Fitting a Minibinder to an IrrE N-terminal-like Domain

How does a small protein grip a surface where greasy side chains lie among hydroxyls, carboxylates and exposed backbone? It must cover the nonpolar patches while giving the polar groups partners to replace the water they lose. That is the problem posed by this IrrE N-terminal-like domain-containing protein from Eubacteriales.

Target sequence: MKIEETVNILGTDYNISVNTKPLERDADGLCIPYSKQLLICPVAHIADEIETTEGKEKAFKETVRHEVIHAFFMESGLPELSNNESVVNWLAIQFPKMQKTFEELGVEE

Starting sequence of the 90-residue binder: GVEYNKIDVNFDDGISEEDFQEVVDIIKKAKKDKNAKITNQPYKDDDKYGLFIAIVKEIKDGDDVEIIYTDITVENMSKEYLEELLEALQ

All structures and binding changes here are computed by a model that scores predicted interfaces, and none is measured. Each variant carries substitutions in the binder and is compared with the working design, the best so far.

What does p.Tyr4His/p.Leu82Phe do to the starting design?

Result: The calculation favors it, and it becomes the working design. Tyr4, on the first strand, only rests against target Glu51, whereas histidine also hydrogen-bonds to its side chain and backbone. On the second helix, Phe82 settles against target Ile3, which leucine only grazes. Either gain could be responsible.

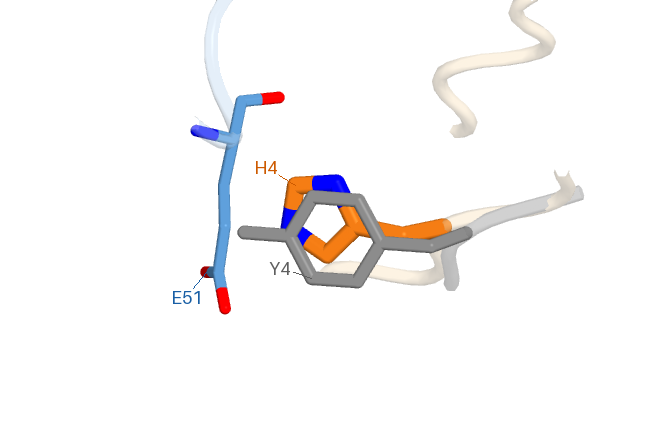
The p.Tyr4His substitution beside target Glu51, with the old side chain gray, the new one orange and target residues blue. In every panel, a dashed line is a polar contact in that particular model; the text follows the consensus of the predictions, so the two can differ.

How does p.Pro42Ala/p.Glu58Arg compare?

Result: The score is about level, so the working design stays. Alanine touches target Ile3 as proline does, and binder position 58 has no steady contact with either charge. Contacts elsewhere shift without evident net benefit.

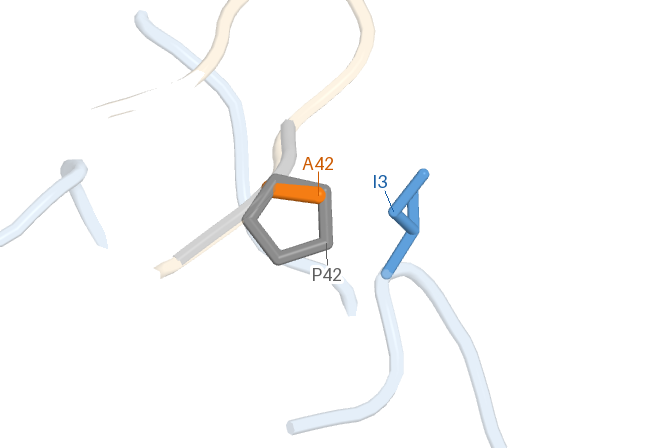
The p.Pro42Ala substitution near target Ile3.

What follows from p.Lys29Glu/p.Tyr43Trp/p.Glu58Lys?

Result: This variant is far superior by the score, and all three substitutions carry forward. Binder positions 29 and 58 make no steady target contact before or after. Trp43, on the second strand, covers the same target residues as tyrosine: Val18, Asn19, Thr20 and Pro42. Its broader ring plausibly covers them more fully, although the charge swaps may also contribute.

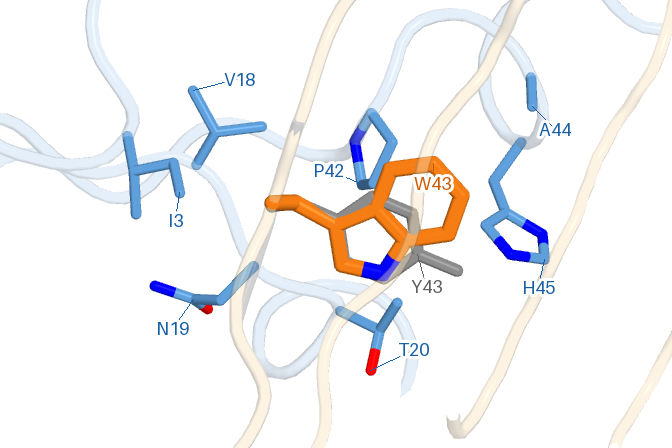
The p.Tyr43Trp substitution among target Ile3, Val18, Asn19, Thr20, Pro42, Ala44 and His45.

What happens with p.Lys6Glu/p.Glu75Asp?

Result: It is disfavored by the calculation. Binder Lys6 forms a salt bridge with target Asp48, and glutamate loses it, putting negative charge near an acidic loop. Asp75 keeps the hydrogen bond that Glu75 makes to target His45, so the charge reversal is the likelier cost.

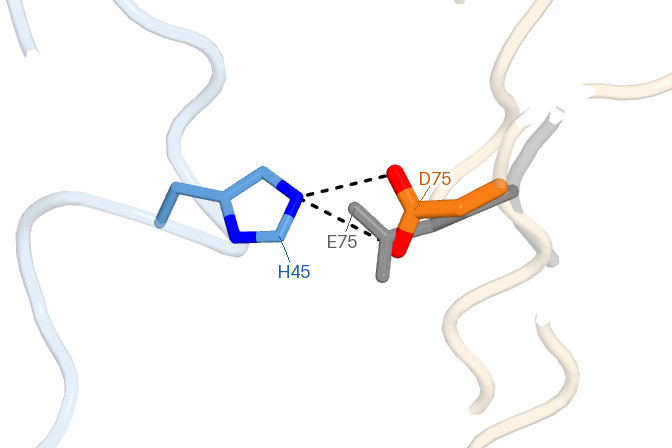
The p.Glu75Asp substitution beside target His45.

Where does p.Phe52Tyr/p.Ala54Pro/p.Glu66Asp stand?

Result: By the score, it is inferior. On the third strand, Tyr52 retains target Val43 and Ala44 but loses phenylalanine's contact with Lys56. Pro54 still touches target Thr53, though proline lacks the amide hydrogen used in strand pairing and may strain the sheet. Binder position 66 stays clear of the target.

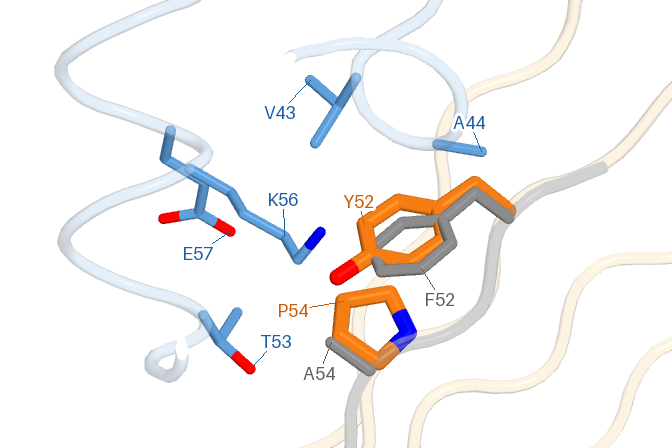
The p.Phe52Tyr and p.Ala54Pro substitutions with target Val43, Ala44, Thr53, Lys56 and Glu57.

What is the effect of p.Lys6Asn/p.Asp45Tyr/p.Ala54Gly?

Result: The calculation strongly disfavors it. Binder Asp45 hydrogen-bonds to both backbone and side chain of target Thr20, and tyrosine trades this for contacts with Asn19 and Lys21 and a bond to Glu24. Asn6 loses the salt bridge, Gly54 loses target Thr53, and His4 leaves target Glu51. No single loss can be blamed.

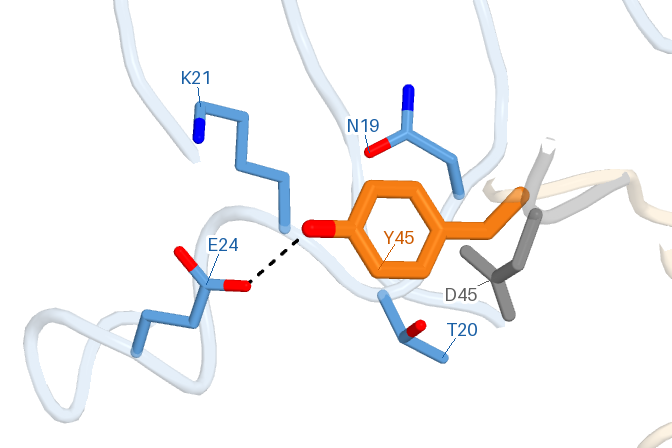
The p.Asp45Tyr substitution near target Asn19, Thr20, Lys21 and Glu24.

How does p.His4Trp/p.Ala54Val fare?

Result: It ranks as inferior by the score. Trp4 abandons target Glu51 for Thr52 and Thr53, while binder Tyr69 loses its contact with Thr52. Val54 touches target Thr53 as alanine does. Two larger side chains may crowd this corner.

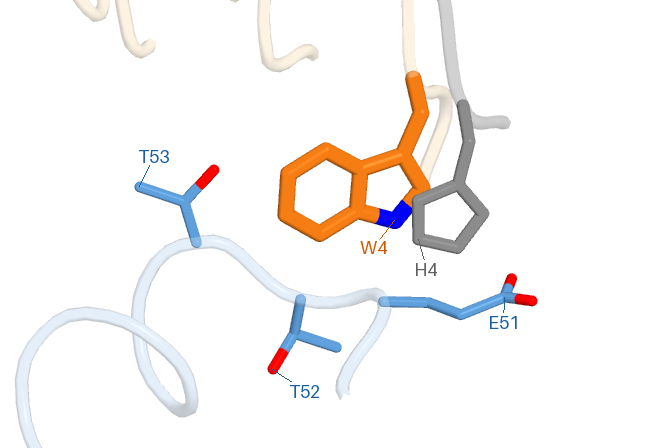
The p.His4Trp substitution with target Glu51, Thr52 and Thr53.

What about p.Thr39Val/p.Phe52Leu?

Result: The calculation disfavors the pair. Binder position 39 only skims the target with either residue. Phe52 spans target Val43, Ala44 and Lys56, but leucine reaches just Val43, which suggests that this patch needs the breadth of a ring.

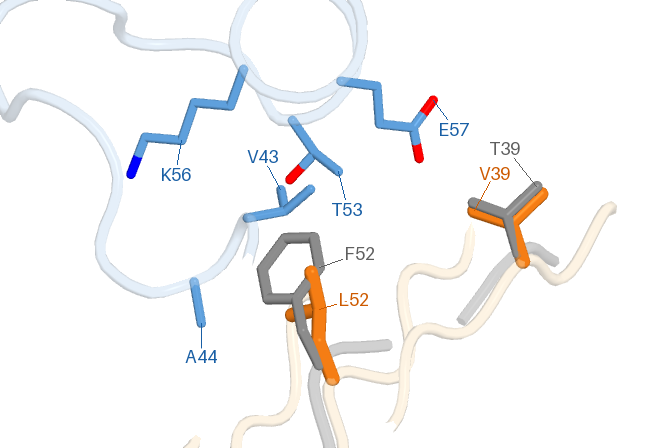
The p.Phe52Leu and p.Thr39Val substitutions with target Val43, Ala44, Thr53, Lys56 and Glu57.

What comes of p.Asp45Val/p.Ala54Ser/p.Tyr69Phe?

Result: The variant is far inferior by the score. Val45 lies against target Asn19, Thr20 and Lys21, but its side chain cannot hydrogen-bond. Phe69 slips off target Thr52, and binder His4 loses target Glu51. A new bond from Ser54 to target Thr53 apparently cannot offset these losses.

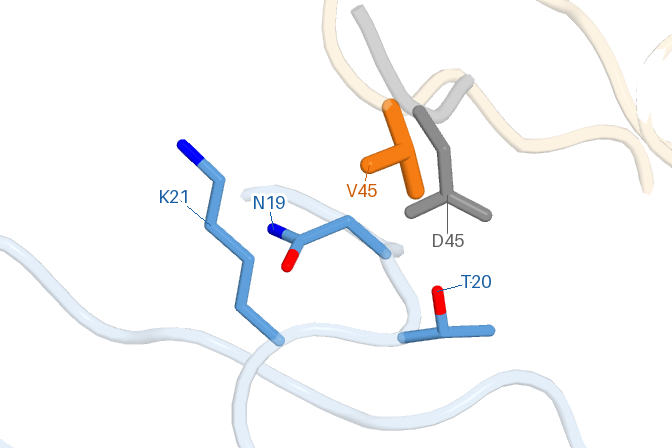
The p.Asp45Val substitution beside target Asn19, Thr20 and Lys21.

How is p.His4Leu/p.Asp45Glu judged?

Result: It is heavily disfavored by the calculation. Leu4 gives up the bonds to target Glu51 and leans on Ile50. Glu45 still bonds to the side chain of target Thr20 but misses its backbone, and binder Lys44 loses its backbone pairing with target Val18. The extra methylene may push the neighboring strands out of alignment.

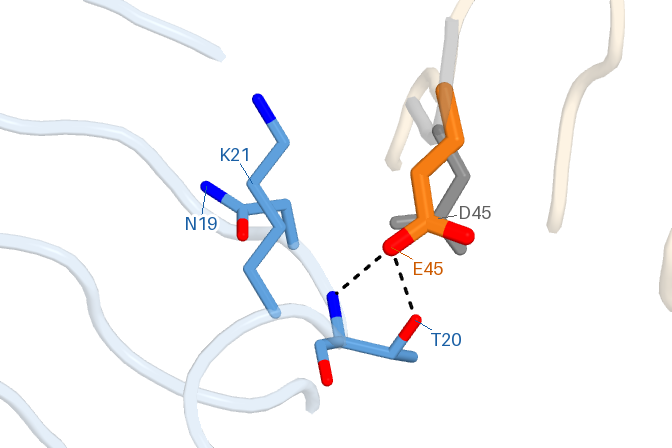
The p.Asp45Glu substitution beside target Asn19, Thr20 and Lys21.

What does the model make of p.Gln41Tyr/p.Thr73Met?

Result: The score marks it inferior. Binder Gln41 nestles among target Pro42, Val43 and Phe60 and hydrogen-bonds to the Val43 backbone. Tyrosine keeps a Val43 contact but turns toward Thr53 and Glu57, losing that bond, and binder His4 parts from target Glu51. Met73 adds contact with target Ala44 and His45, seemingly too little in return.

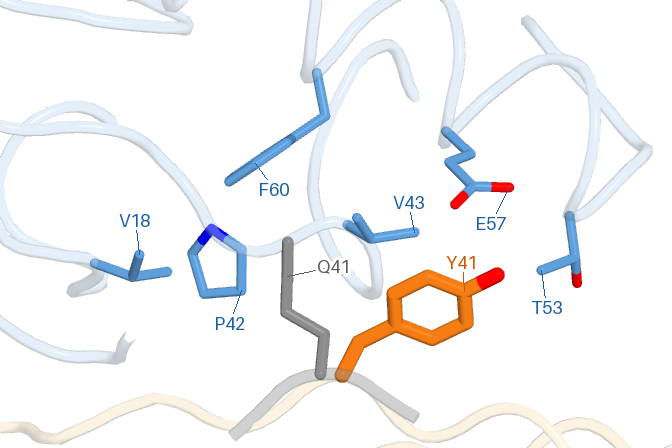
The p.Gln41Tyr substitution among target Val18, Pro42, Val43, Thr53, Glu57 and Phe60.

What happens on making p.His4Tyr/p.Tyr69Glu?

Result: This variant is favored by the calculation and becomes the working design. On the fourth strand, Glu69 keeps tyrosine's contact with target Thr52 and adds hydrogen bonds to the backbone and side chain of Thr53. A carboxylate suits the free amide and hydroxyl at the start of a helix. Since Tyr4 gives up histidine's bonds to target Glu51, Glu69 is the likelier source of the gain, though it is not tested alone.

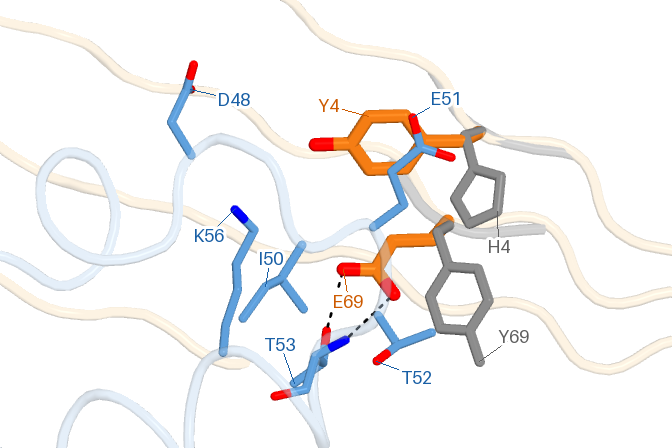
The p.Tyr69Glu and p.His4Tyr substitutions with target Asp48, Ile50, Glu51, Thr52, Thr53 and Lys56.

Where does p.Asp45Phe/p.Tyr49Ile lead?

Result: By the score, it is far inferior. The substitutions remove the side chain that bonds to target Thr20 and the ring that rests on target Ile3. The model cannot place this binder reliably, so no new contacts can explain the outcome.

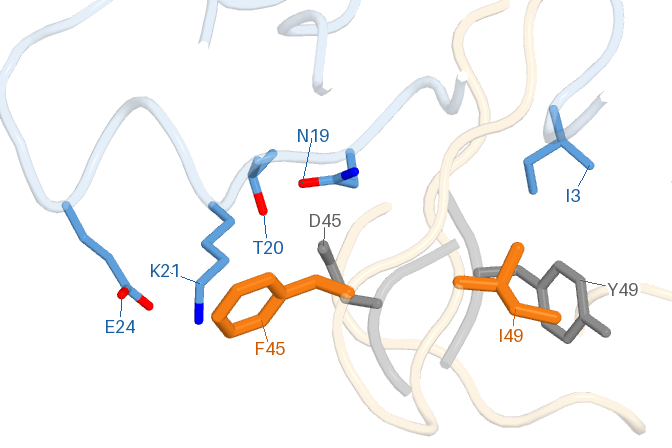
The p.Asp45Phe and p.Tyr49Ile substitutions with target Ile3, Asn19, Thr20, Lys21 and Glu24.

How does p.Pro42Ala/p.Glu69Met perform?

Result: The calculation disfavors it by a wide margin. Ala42 again keeps target Ile3, but Met69 makes no steady contact, forfeiting both of glutamate's bonds to target Thr53. Because Ala42 appears in the earlier level variant, suspicion falls mainly on the missing carboxylate.

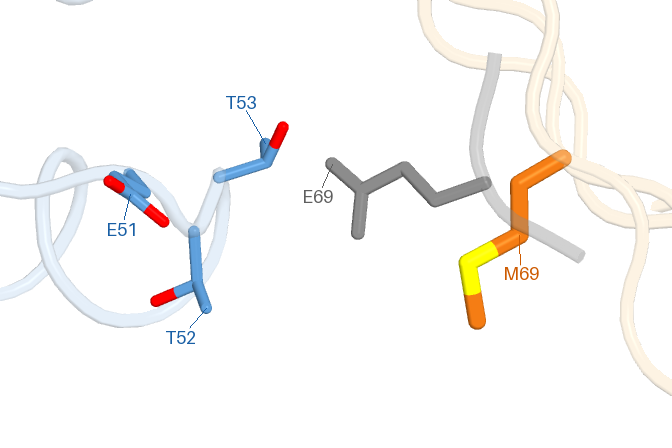
The p.Glu69Met substitution near target Glu51, Thr52 and Thr53.

What does p.Thr39Tyr/p.Trp43Tyr bring?

Result: It proves far inferior by the score. Tyr39 presses on target Thr53 and Glu57, which threonine only brushes, while Tyr43 loses tryptophan's contact with target Asn19. Binder Glu75 also loses its bond to target His45. The outcome fits a preference for tryptophan, but the bulk of Tyr39 may matter too.

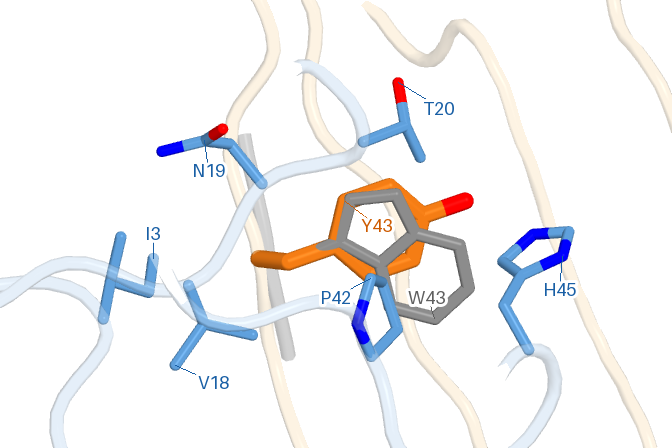
The p.Trp43Tyr substitution among target Ile3, Val18, Asn19, Thr20, Pro42 and His45.

What should we expect from p.Lys6Glu/p.Asp45Asn?

Result: It is strongly disfavored by the calculation. Glu6 again breaks the salt bridge with target Asp48. Asn45 keeps both hydrogen bonds to target Thr20, though it fits less closely and lacks the charge. The earlier Glu6 variant suffers a smaller setback, hinting that an amide is an imperfect stand-in for aspartate.

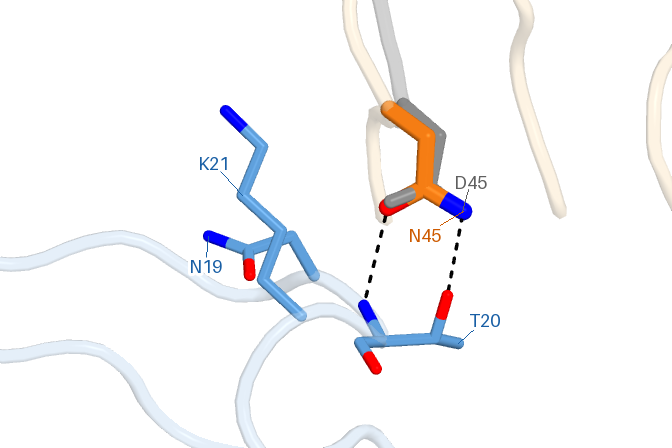
The p.Asp45Asn substitution beside target Asn19, Thr20 and Lys21.

How does p.Lys44Trp/p.Asp45Glu/p.Tyr49Lys measure up?

Result: The score rates it far inferior. Trp44 keeps the backbone bond to target Val18, adds one to Thr20, and touches Ile3 and Asn19. Lys49 still meets target Ile3, but without a ring. Glu45 scarcely reaches target Thr20, and losing aspartate's bonds there may outweigh the gains.

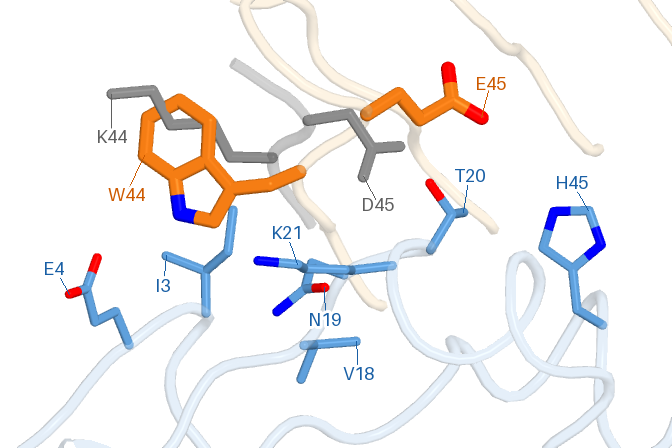
The p.Lys44Trp and p.Asp45Glu substitutions with target Ile3, Glu4, Val18, Asn19, Thr20, Lys21 and His45.

What is the outcome of p.Pro42Lys/p.Tyr49Phe?

Result: The calculation sharply disfavors it. Lys42 retains proline's contact with target Ile3, whereas Phe49 loses tyrosine's. A charge beside this nonpolar residue may be costly, but the contacts do not fully explain so large a drop.

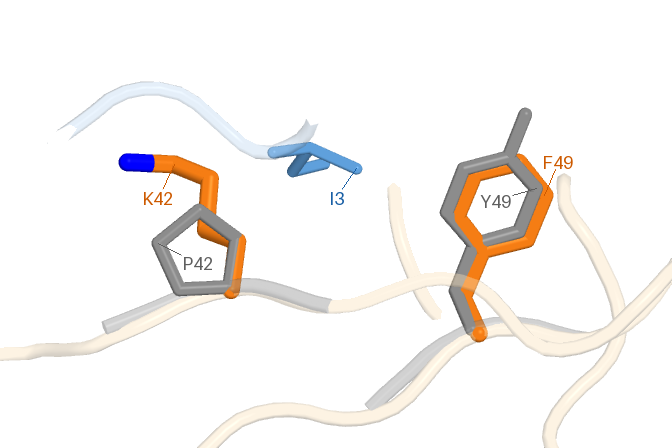
The p.Pro42Lys and p.Tyr49Phe substitutions near target Ile3.

The best design overall is therefore the one reached with p.His4Tyr/p.Tyr69Glu. It carries p.Lys29Glu/p.Tyr43Trp/p.Glu58Lys/p.Tyr69Glu/p.Leu82Phe relative to the start, with position 4 back at tyrosine. It is far superior to the starting design by the score, and its interface is predicted with confidence.

Final sequence: GVEYNKIDVNFDDGISEEDFQEVVDIIKEAKKDKNAKITNQPWKDDDKYGLFIAIVKKIKDGDDVEIIETDITVENMSKEYFEELLEALQ

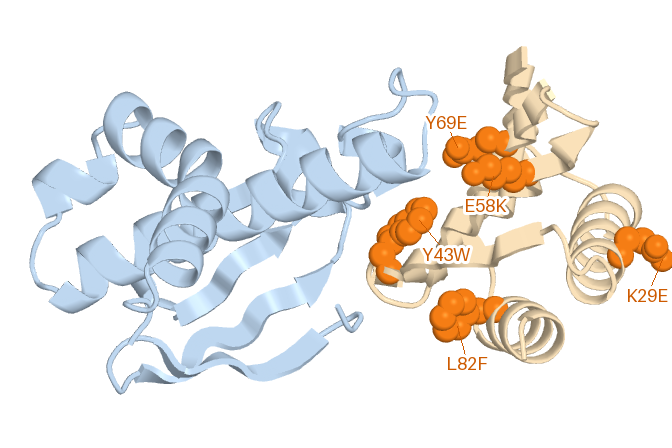
The whole final complex, with the target pale blue, the binder pale orange and side chains that differ from the start as orange spheres.

What, then, does this target want? The predictions favor rings over its nonpolar patches: binder Trp43 across target Val18 and Pro42, Phe52 on target Val43 and Ala44, and Tyr49 and Phe82 around target Ile3. They also favor polar groups of the proper reach: binder Asp45 at target Thr20, Glu69 at target Thr53, and Gln41 at the target Val43 backbone. Binder Lys6 supplies a positive charge for target Asp48, Glu75 bonds to target His45, and the Lys44 backbone pairs with target Val18. Tyrosine or histidine serves at binder position 4, beside target Glu51, and small Ala54 suits target Thr53.

Most of all, the predictions argue against replacing binder Asp45, since every variant that does so is strongly disfavored, although each has other substitutions too. They also discourage removing the positive charge at binder position 6, shrinking the rings at 43 and 52, and trading hydrogen bonds to the target's backbone for mere bulk.